Client: My target is a group I intron-associated PD-(D/E)XK endonuclease from Hyphomicrobiales, possibly just one domain of it. How does my 65-residue minibinder sit on it?

Target: MSQYSLFDDDTPPKALRSTRNDVRTGDAAEALVLFKLLNWGFDAHDARRDLPYDIVVDVGDGRICRVQVKGRSNAKRSRWDYRATRGNWRSATGTYAYVDTDYDVSAFVALSLEKVIFVPGIYPTFRASTADFLRTDSEAQSWERALQVFKRKRLQ

Starting binder: QEDSDDFFDYPDYLISLYKKDPEEFKELAREFVRRNMLDGDLSAGEADFYINQFIDYIIFLAENQ

Backbone model:
């Protein structure tokens, strides 16, 4: 019996995992934010693909906090730079004659550091240093503070 | 006190500054937002909207600890 030759000529190549350069930056950033929110115990979910936000968080009291995620894989010259979609931040200023905003909280992701900074509201840009992301209190405290602002704004 | 933006001191440093010197806080917060959170083609009114949004956020945090 010689069954061992069955495998050596016709074994299909194992699918090679892509290098880090093939990682979808946006998808990876959303997954990281979702992981952190769930790990901290928040009721977070992916939003539909056609919305101006990426994650929704059920914060209780019948309210949904809408989070937009912006991801960068690596710093440039030790700086992390993010830009909001122009329609999103102009909607926040009322430029489109609406008072509603596209989302409530921004999540800025430094993927190579696996770190997130949450900022309440919409701004045209966000710039931070590697040191800002590496502070031990930057992630969960930034989320808690952004959530406090979100809860207050409902009551305006 | 560091004047560099190499460290993102937001919000702890700015909360502390608000409590000690509210006028200096507003001046620094305006510069911080202009440097780190605005686009170069904003009108003065648009810039003021974001600066005030940020100031209101820090004041809220400082007063609701």
């Amino acid at each position: 019996m010689s069954q061992y030759s069955l495998f050596d000529d016709d074994t299909p190549p194992k699918a090679l995992r892509s290098t880090r350069n093939d990682v979808r930056t946006g998808d990876a950033a959303e997954a990281l934010v979702l992981f952190k929110l769930l790990n901290w115990g928040f009721d977070a979910h992916d939003a539909r693909r056609d919305l101006p936000y990426d994650i929704v968080v059920d914060v209780g009291d019948g309210r949904i906090c809408r989070v937009q995620v912006k991801g960068r894989s690596n710093a440039k010259r030790s700086r992390w730079d993010y830009r909001a979609t122009r329609g999103n931040w102009r909607s926040a200023t009322g430029t489109y004659a609406y008072v509603d905003t596209d989302y409530d909280v921004s999540a800025f992701v430094a993927l190579s550091l696996e770190k997130v900074i949450f900022v309440p509201g919409i701004y045209p840009t966000f710039r931070a240093s590697t040191a800002d992301f590496l502070r031990t209190d930057s992630e969960a405290q930034s989320w808690e503070r952004a959530l406090q602002v979100f809860k207050r704004k409902r009551l305006q | 006190q560091e004047d560099s933006d190499d460290f993102f001191d937001y919000p702890d440093y700015l909360i502390s500054l608000y409590k000690k010197d509210p006028e200096e806080f507003k001046e620094l917060a305006r510069e911080f937002v202009r440097r780190n959170m605005l686009d170069g083609d904003l009108s003065a009114g648009e810039a003021d909207f974001y600066i005030n949004q940020f100031i209101d956020y820090i004041i809220f945090l400082a007063e609701n600890q």

Consultant: All structures and outcomes here are computed, and none comes from an assay. Residues I number up to 65 are the binder's, and higher ones are the target's.

The binder's first helix lies against the target's Asp132, Arg135 and Arg145. Asn36 and Met37, ending its second helix, pair backbone to backbone with the target strand at Arg127 and Thr125, and Asp39 in the following loop forms a salt bridge with Arg83. Its third helix runs from the target's Trp89 loop, past Tyr123, to the helix bearing Val149.

Client: Phe60, in the third helix, rests against the target's Gln148, Val149 and Arg152. What is the effect of F60V on binding?

Consultant: Positive, as predicted, so it carries forward. Val60 keeps the same neighbors, while Phe7 gains contact with Val119, and Phe8 with Arg135 and Ser138. A smaller nonpolar side chain may let the whole binder settle more closely.

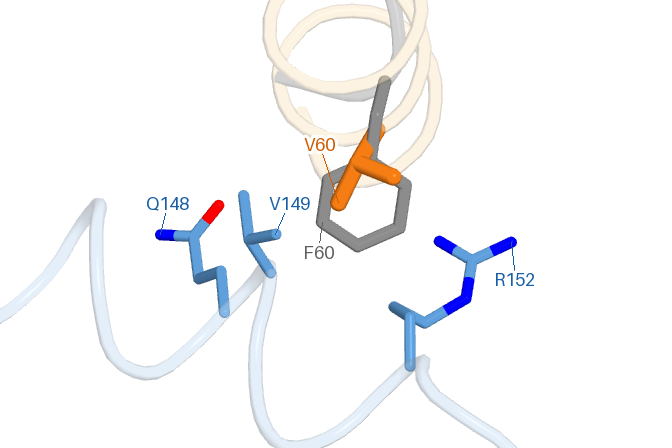
F60V beside the target's Gln148, Val149 and Arg152, with the old side chain gray, the new one orange and target residues blue. Dashes in these pictures mark polar contacts in a single prediction; a bond that most other predictions lack is treated as absent in the text.

Client: Asn36 makes a backbone hydrogen bond with Arg127. My colleague thinks the N36W variant binds more poorly than the best design so far. Is that true?

Consultant: Yes, the prediction is far poorer. Trp36 keeps the bond and leans on Arg127, but Tyr50 loses Ile122 and Asn64 loses its hydrogen bond to Gln148. The bulky ring may shift the binder.

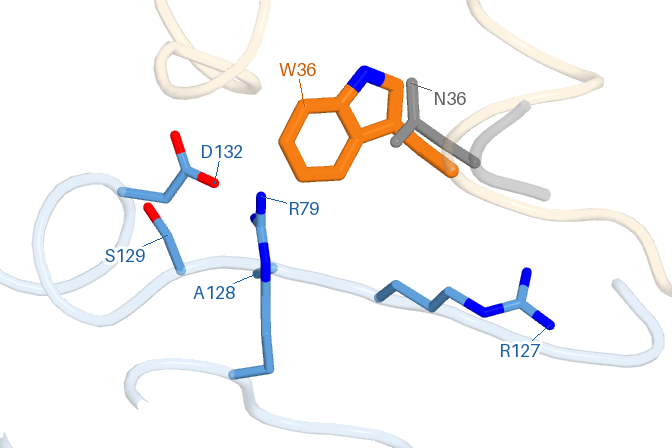
N36W with the target's Arg127, Ser129 and Asp132.

Client: Glu46 grazes Tyr96, while Phe54 lies against Tyr123 and hydrogen bonds to it through the backbone. Is a variant with E46Y and F54L worth synthesizing for tighter binding?

Consultant: No, it is predicted to bind far worse, with no reliable placement on the target. Losing the aromatic ring beside Tyr123 is a plausible cause, but the replacements cannot be separated.

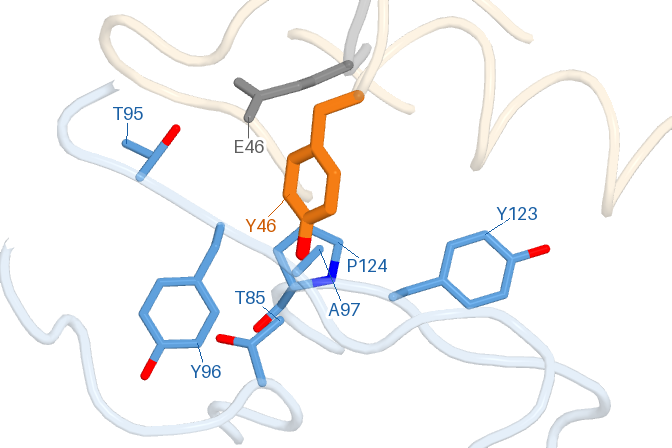
E46Y, overlaid on the earlier design's pose, with the target's Tyr96, Tyr123 and Pro124.

Client: Leu42 brushes Pro124, Tyr57 covers Pro120 and Val149, Val60 meets the target helix, and Asn64 hydrogen bonds to Gln148 and Arg152. Would L42D, Y57D, V60A and N64S be worth keeping?

Consultant: No, predicted binding declines sharply and the pose becomes uncertain. Putting a charge on a nonpolar patch while trimming position 60 could be costly, though no replacement is isolated.

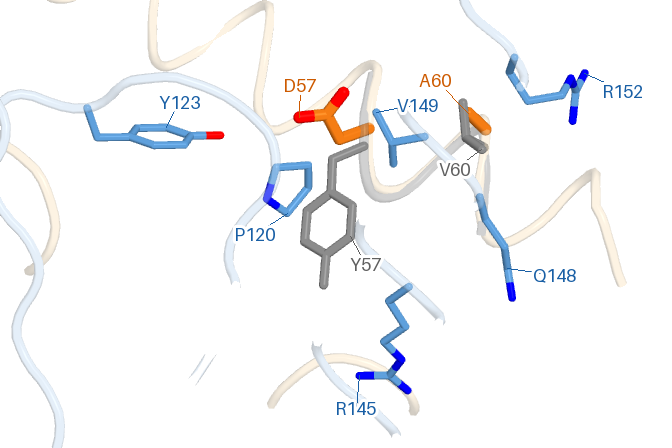
Y57D and V60A, overlaid on the earlier design's pose, with the target's Pro120, Val149 and Arg152.

Client: Phe7, in the first helix, contacts Ile117, Val119 and Phe126, and its backbone bonds to Asp132. Phe49 and Ile51 have no steady partners, and Asn64 bonds to Gln148 and Arg152. What is the effect of F7Y, F49Y, I51V and N64S?

Consultant: Positive in the prediction, and all four carry forward. Tyr7 keeps the old contacts, Tyr49 reaches Tyr98, Val51 stays clear of the target, and Ser64 only skims Gln148. Asp12 gains a salt bridge with Arg135, while Leu38 loses a backbone bond to Arg127. The credit cannot be divided, but Asn64's hydrogen bonds look dispensable.

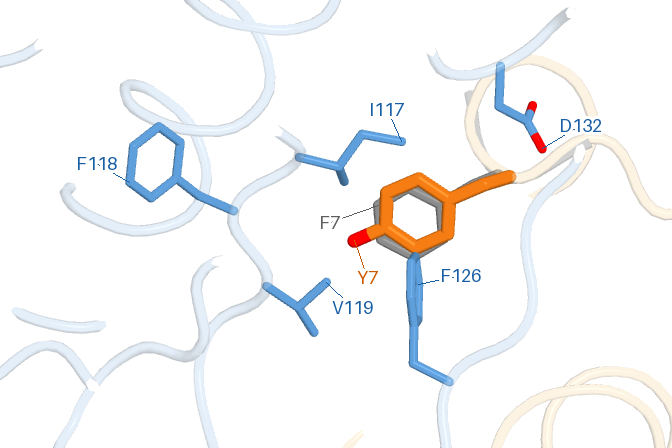
F7Y with the target's Ile117, Val119, Phe126 and Asp132.

Client: Asp9 forms a salt bridge with Arg135, Glu46 contacts Tyr96, Leu61 contacts Arg145, and Glu63 grazes Arg152. Is my colleague right that D9S, E46Q, L61Q and E63L together weaken binding?

Consultant: Yes, the predictions agree. Ser9 hardly reaches Arg135, Gln46 only brushes Ala92, Gln61 meets Arg145 and Val149, and Leu63 has no steady partner. Removing acidic groups near an arginine-rich surface may contribute.

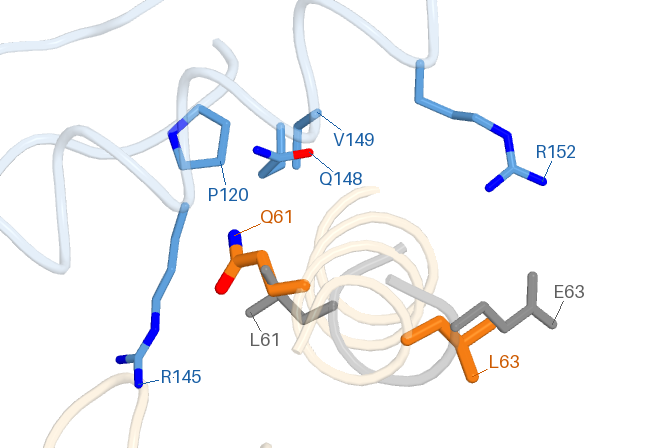
L61Q and E63L with the target's Arg145, Val149 and Arg152.

Client: Tyr50 lies on Tyr123 and Pro124, Glu46 on Tyr96, and Val60 on the target helix, with Glu63 just reaching Arg152. Should I synthesize a variant with E46W, Y50F, V60Q and E63Q?

Consultant: No, expected binding is much worse, and no dependable pose emerges. The lost hydroxyl at 50 or the polar side chain at 60 could matter, but there are no contacts to judge by.

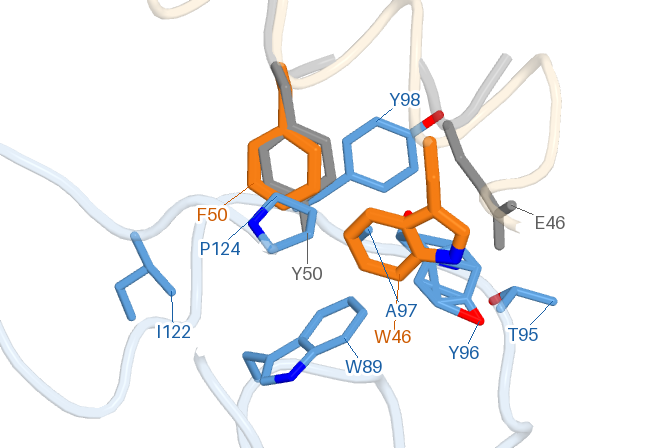
Y50F and E46W, overlaid on the earlier design's pose, with the target's Trp89, Tyr96 and Pro124.

Client: Asp9 has that salt bridge with Arg135. Would D9M alone be worth keeping?

Consultant: No, predicted binding declines. Met9 touches Arg135 but cannot pair with its charge, and Asp12's bridge to it also disappears. This suggests Arg135 prefers an acidic partner to nonpolar contact.

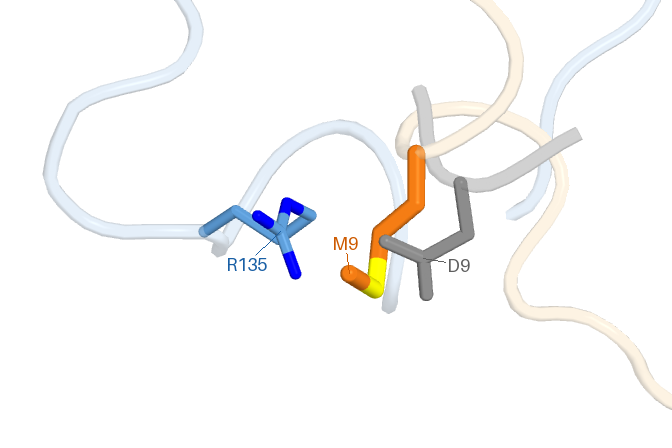
D9M with the target's Arg135.

Client: Gln53, midway along the third helix, hydrogen bonds to Ile122's backbone and rests against Tyr123. What is the effect of Q53Y?

Consultant: Strongly negative, by prediction. Tyr53 contacts Gly121 and Tyr123 but loses the hydrogen bond, and Tyr7 comes away from Ile117, Val119 and Phe126. The ring probably fits poorly where a slender amide could reach the backbone.

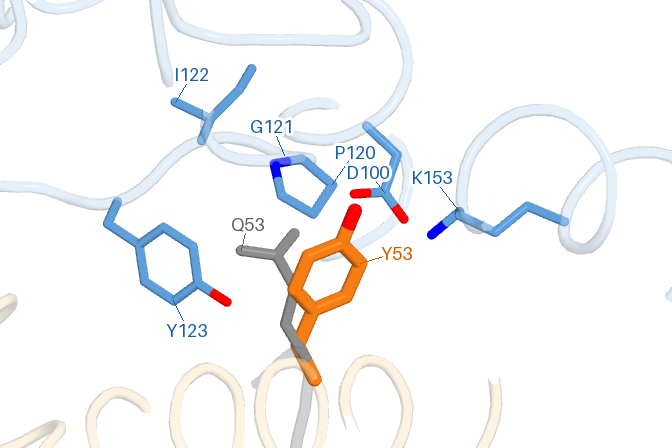
Q53Y with the target's Gly121, Ile122 and Tyr123.

Client: Neither Pro11 in the first helix nor Gly45 in the third has a steady target contact. My colleague expects poorer binding from P11V with G45E. Do you agree?

Consultant: No, it is predicted to bind more strongly, and both carry forward. Val11 skims Arg145, Glu45 and Glu46 meet Trp89, and Asp6 gains a hydrogen bond to Ser129, though Tyr7 loses Ile117. Replacing proline and glycine may steady the helices, but neither replacement is isolated.

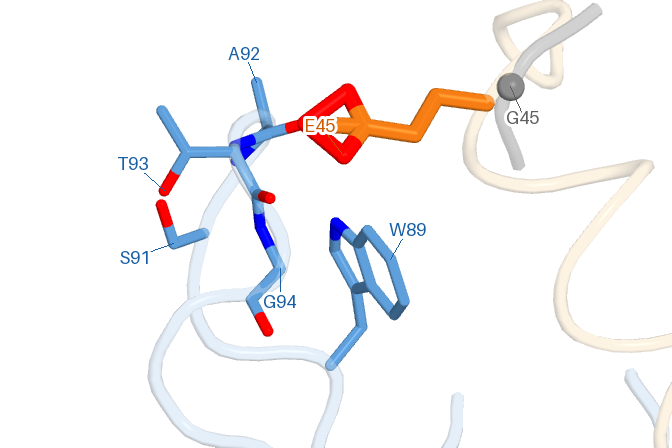
G45E with the target's Trp89, Ala92 and Thr93.

Client: Asp5 has no steady partner. Leu38 rests on Pro124 with a backbone bond to Thr125, Glu46 meets Trp89, and Glu63 grazes Arg152. Is a variant with D5R, L38E, E46W and E63M worth making?

Consultant: No, it is expected to bind worse. Glu38 keeps the old contacts, Trp46 moves to Ala97 and Val99, and Arg5 and Met63 find no steady partners. Met37 loses a backbone bond to Thr125, so disturbed strand pairing may contribute.

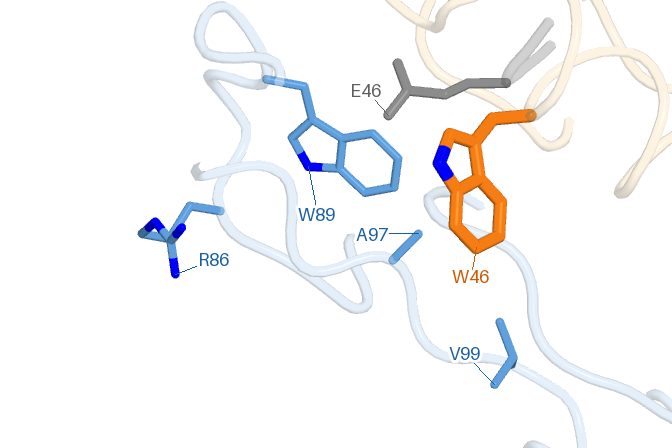
E46W with the target's Trp89, Ala97 and Val99.

Client: Val11 skims Arg145, and Tyr49 now lies against Trp89. Would V11T and Y49H be worth keeping?

Consultant: Not especially, as predicted binding barely changes, so neither is adopted. Thr11 sits much as valine does. His49 hydrogen bonds to Asp100, perhaps offsetting the contact with Trp89 that it and Glu46 give up.

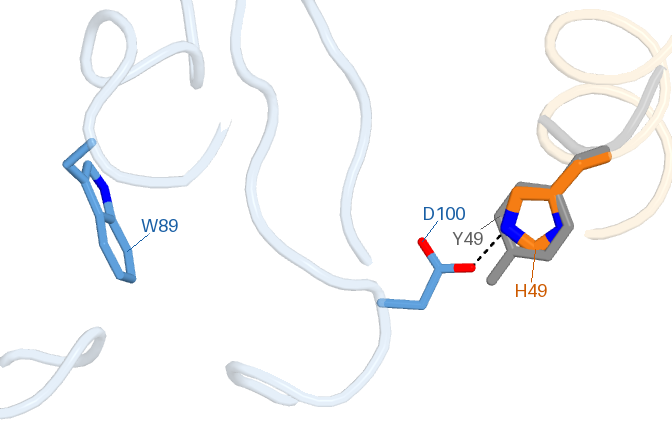
Y49H with the target's Trp89 and Asp100.

Client: Val11 is near Arg145, Leu38 sits at Pro124 and Thr125, Val60 meets Gln148, Val149 and Arg152, and Glu63 grazes Arg152. What is the effect of V11P, L38F, V60S and E63D?

Consultant: Very negative in the prediction, with no trustworthy pose. Earlier designs dock with Pro11, so I suspect the small polar serine at 60 or the bulk at 38, without being able to choose.

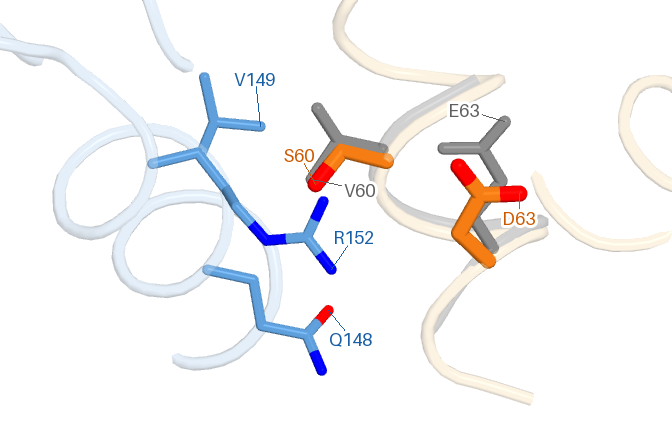
V60S and E63D, overlaid on the earlier design's pose, with the target's Gln148, Val149 and Arg152.

Client: Glu45 leans on Trp89. Is my colleague right that E45M binds more poorly?

Consultant: No, computed binding is comparable, and Glu45 stays. Met45 has no steady target contact, which suggests that touching Trp89 from here adds little.

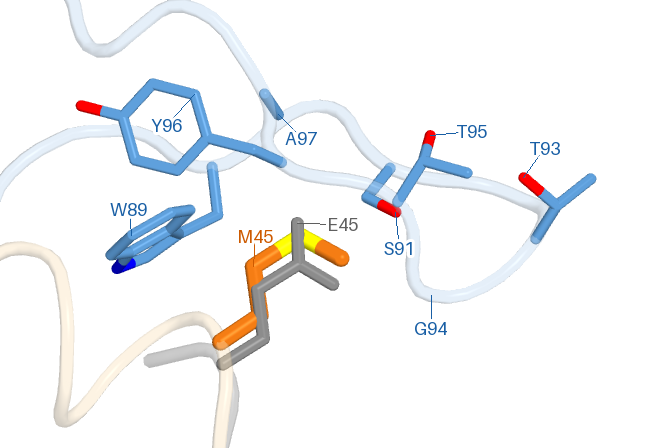
E45M with the target's Trp89, Thr93 and Tyr96.

Client: Leu38 rests on Pro124, Leu42 brushes Arg86 and Pro124, Glu45 meets Trp89, and Gln53 bonds to Ile122 and Tyr123. Is a variant with L38A, L42A, E45P and Q53S worth synthesizing?

Consultant: No, the prediction is weaker binding. Ala38 keeps only its backbone bond to Thr125, Ala42 and Pro45 lose contact, and Ser53 bonds only to Tyr123. Asp39's salt bridge with Arg83 also goes. Shorter side chains probably loosen this region, and proline may strain the helix.

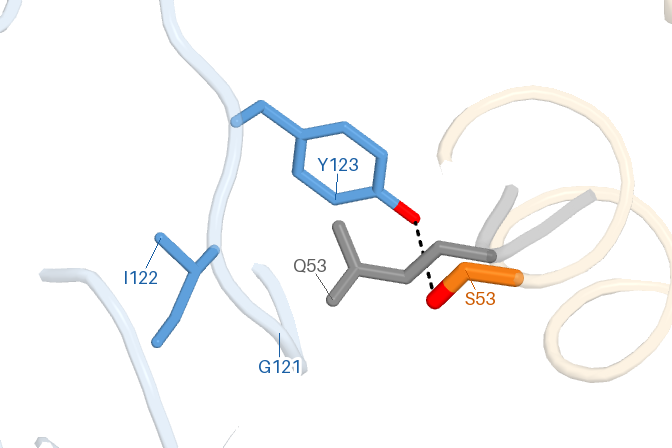
Q53S with the target's Gly121, Ile122 and Tyr123.

Client: With Glu45 against Trp89 and Val60 against Gln148, Val149 and Arg152, would E45F plus V60D be worth keeping?

Consultant: No, predicted binding falls steeply and the binder finds no convincing placement. Since 45 accepts methionine, a charge pressed against Val149 seems the likelier cause, though phenylalanine is not cleared.

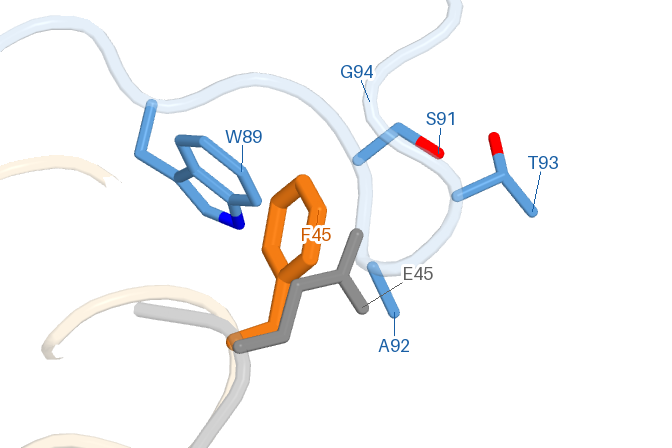
E45F, overlaid on the earlier design's pose, with the target's Trp89, Ala92 and Thr93.

Client: Leu38 sits at Pro124 and Thr125, Asp41 grazes Arg86, and Glu45 and Glu46 meet Trp89. What is the effect of L38I, D41L, E45D and E46R?

Consultant: Neutral, as modelled, so none is adopted. Ile38 keeps leucine's contacts, Leu41 and Asp45 have no steady partners, and Arg46 forms a salt bridge with Asp100. Met37 loses a backbone bond to Thr125, so gains and losses may cancel.

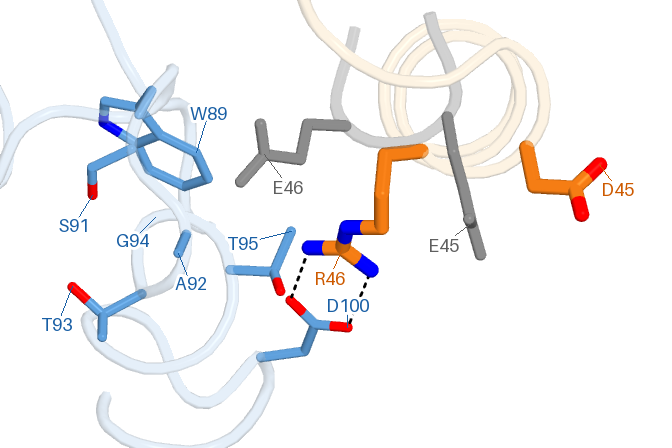
E46R and E45D with the target's Trp89, Thr93 and Asp100.

Client: Glu46 meets Trp89, while Tyr50, Gln53 and Phe54 surround Tyr123, with Tyr50 also touching Ile122 and Pro124. My colleague thinks E46I, Y50R, Q53S and F54E would weaken binding. Your opinion?

Consultant: Your colleague has the predictions' support: binding looks far worse, and the pose is unresolved. Swapping aromatic rings for charges probably dismantles the cradle around Tyr123, though individual effects are unknown.

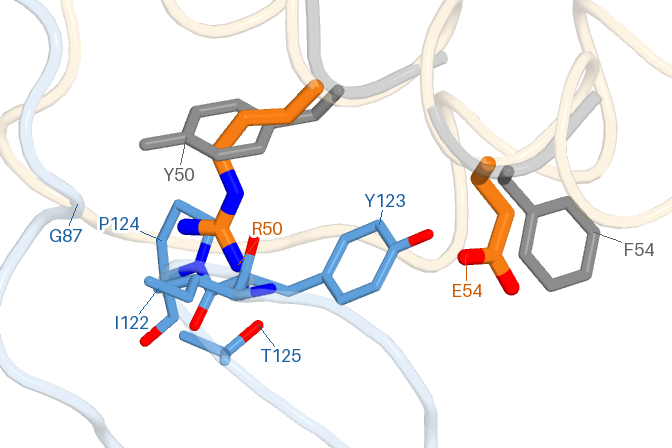
Y50R and F54E, overlaid on the earlier design's pose, with the target's Ile122, Tyr123 and Pro124.

Client: Glu45 contacts Trp89. Is the E45Q variant worth synthesizing?

Consultant: Probably not, since predicted binding looks unchanged. Gln45 loses the contact, and like methionine it suggests that the charge here is unnecessary.

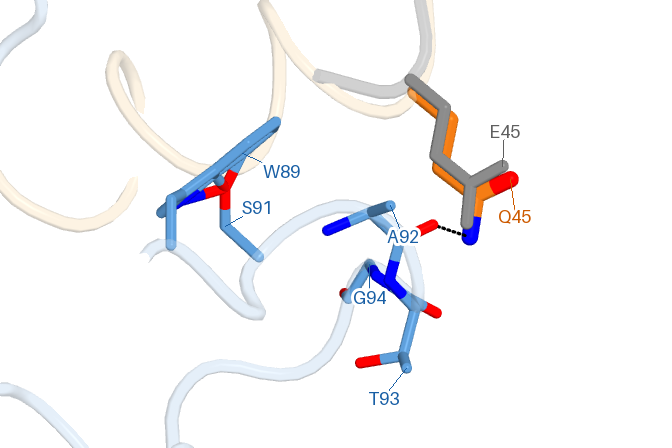
E45Q with the target's Trp89, Ser91 and Thr93.

Client: Which design is best overall?

Consultant: The one carrying F7Y, P11V, G45E, F49Y, I51V, F60V and N64S. It is predicted to bind far better than the start, with a confidently modelled interface.

Its sequence is: QEDSDDYFDYVDYLISLYKKDPEEFKELAREFVRRNMLDGDLSAEEADYYVNQFIDYIIVLAESQ

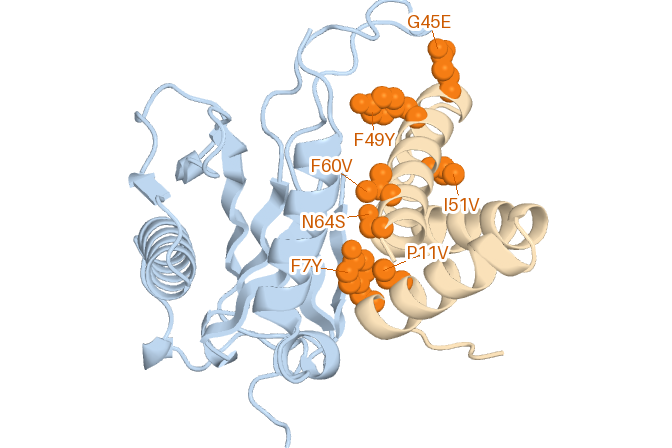
The final complex, with the target pale blue, the binder pale orange and side chains that differ from the start as orange spheres.

Client: What does this target want from a binder?

Consultant: The predictions favor a cradle for the target's Pro120 to Pro124 loop, with aromatic binder residues at 50, 54 and 57 and a hydrogen-bonding glutamine at 53. They favor a compact nonpolar residue at 60 against Val149, where valine beats phenylalanine. Variants with alanine, serine, glutamine or aspartate there all fare far worse, though always alongside other replacements.

The best design also keeps aromatics at 7 and 8 against the target's Val119, Phe126 and Ile117, acids at 9, 12 and 39 facing its arginines, and backbone pairing from 36 to 38, with leucine or isoleucine suiting 38. Position 45 is tolerant, and 11, 46 and 49 seem to allow some choice.

The predictions argue against large rings at 36 or 53, against losing the acid at 9 and, less directly, against charges in place of the aromatic cradle.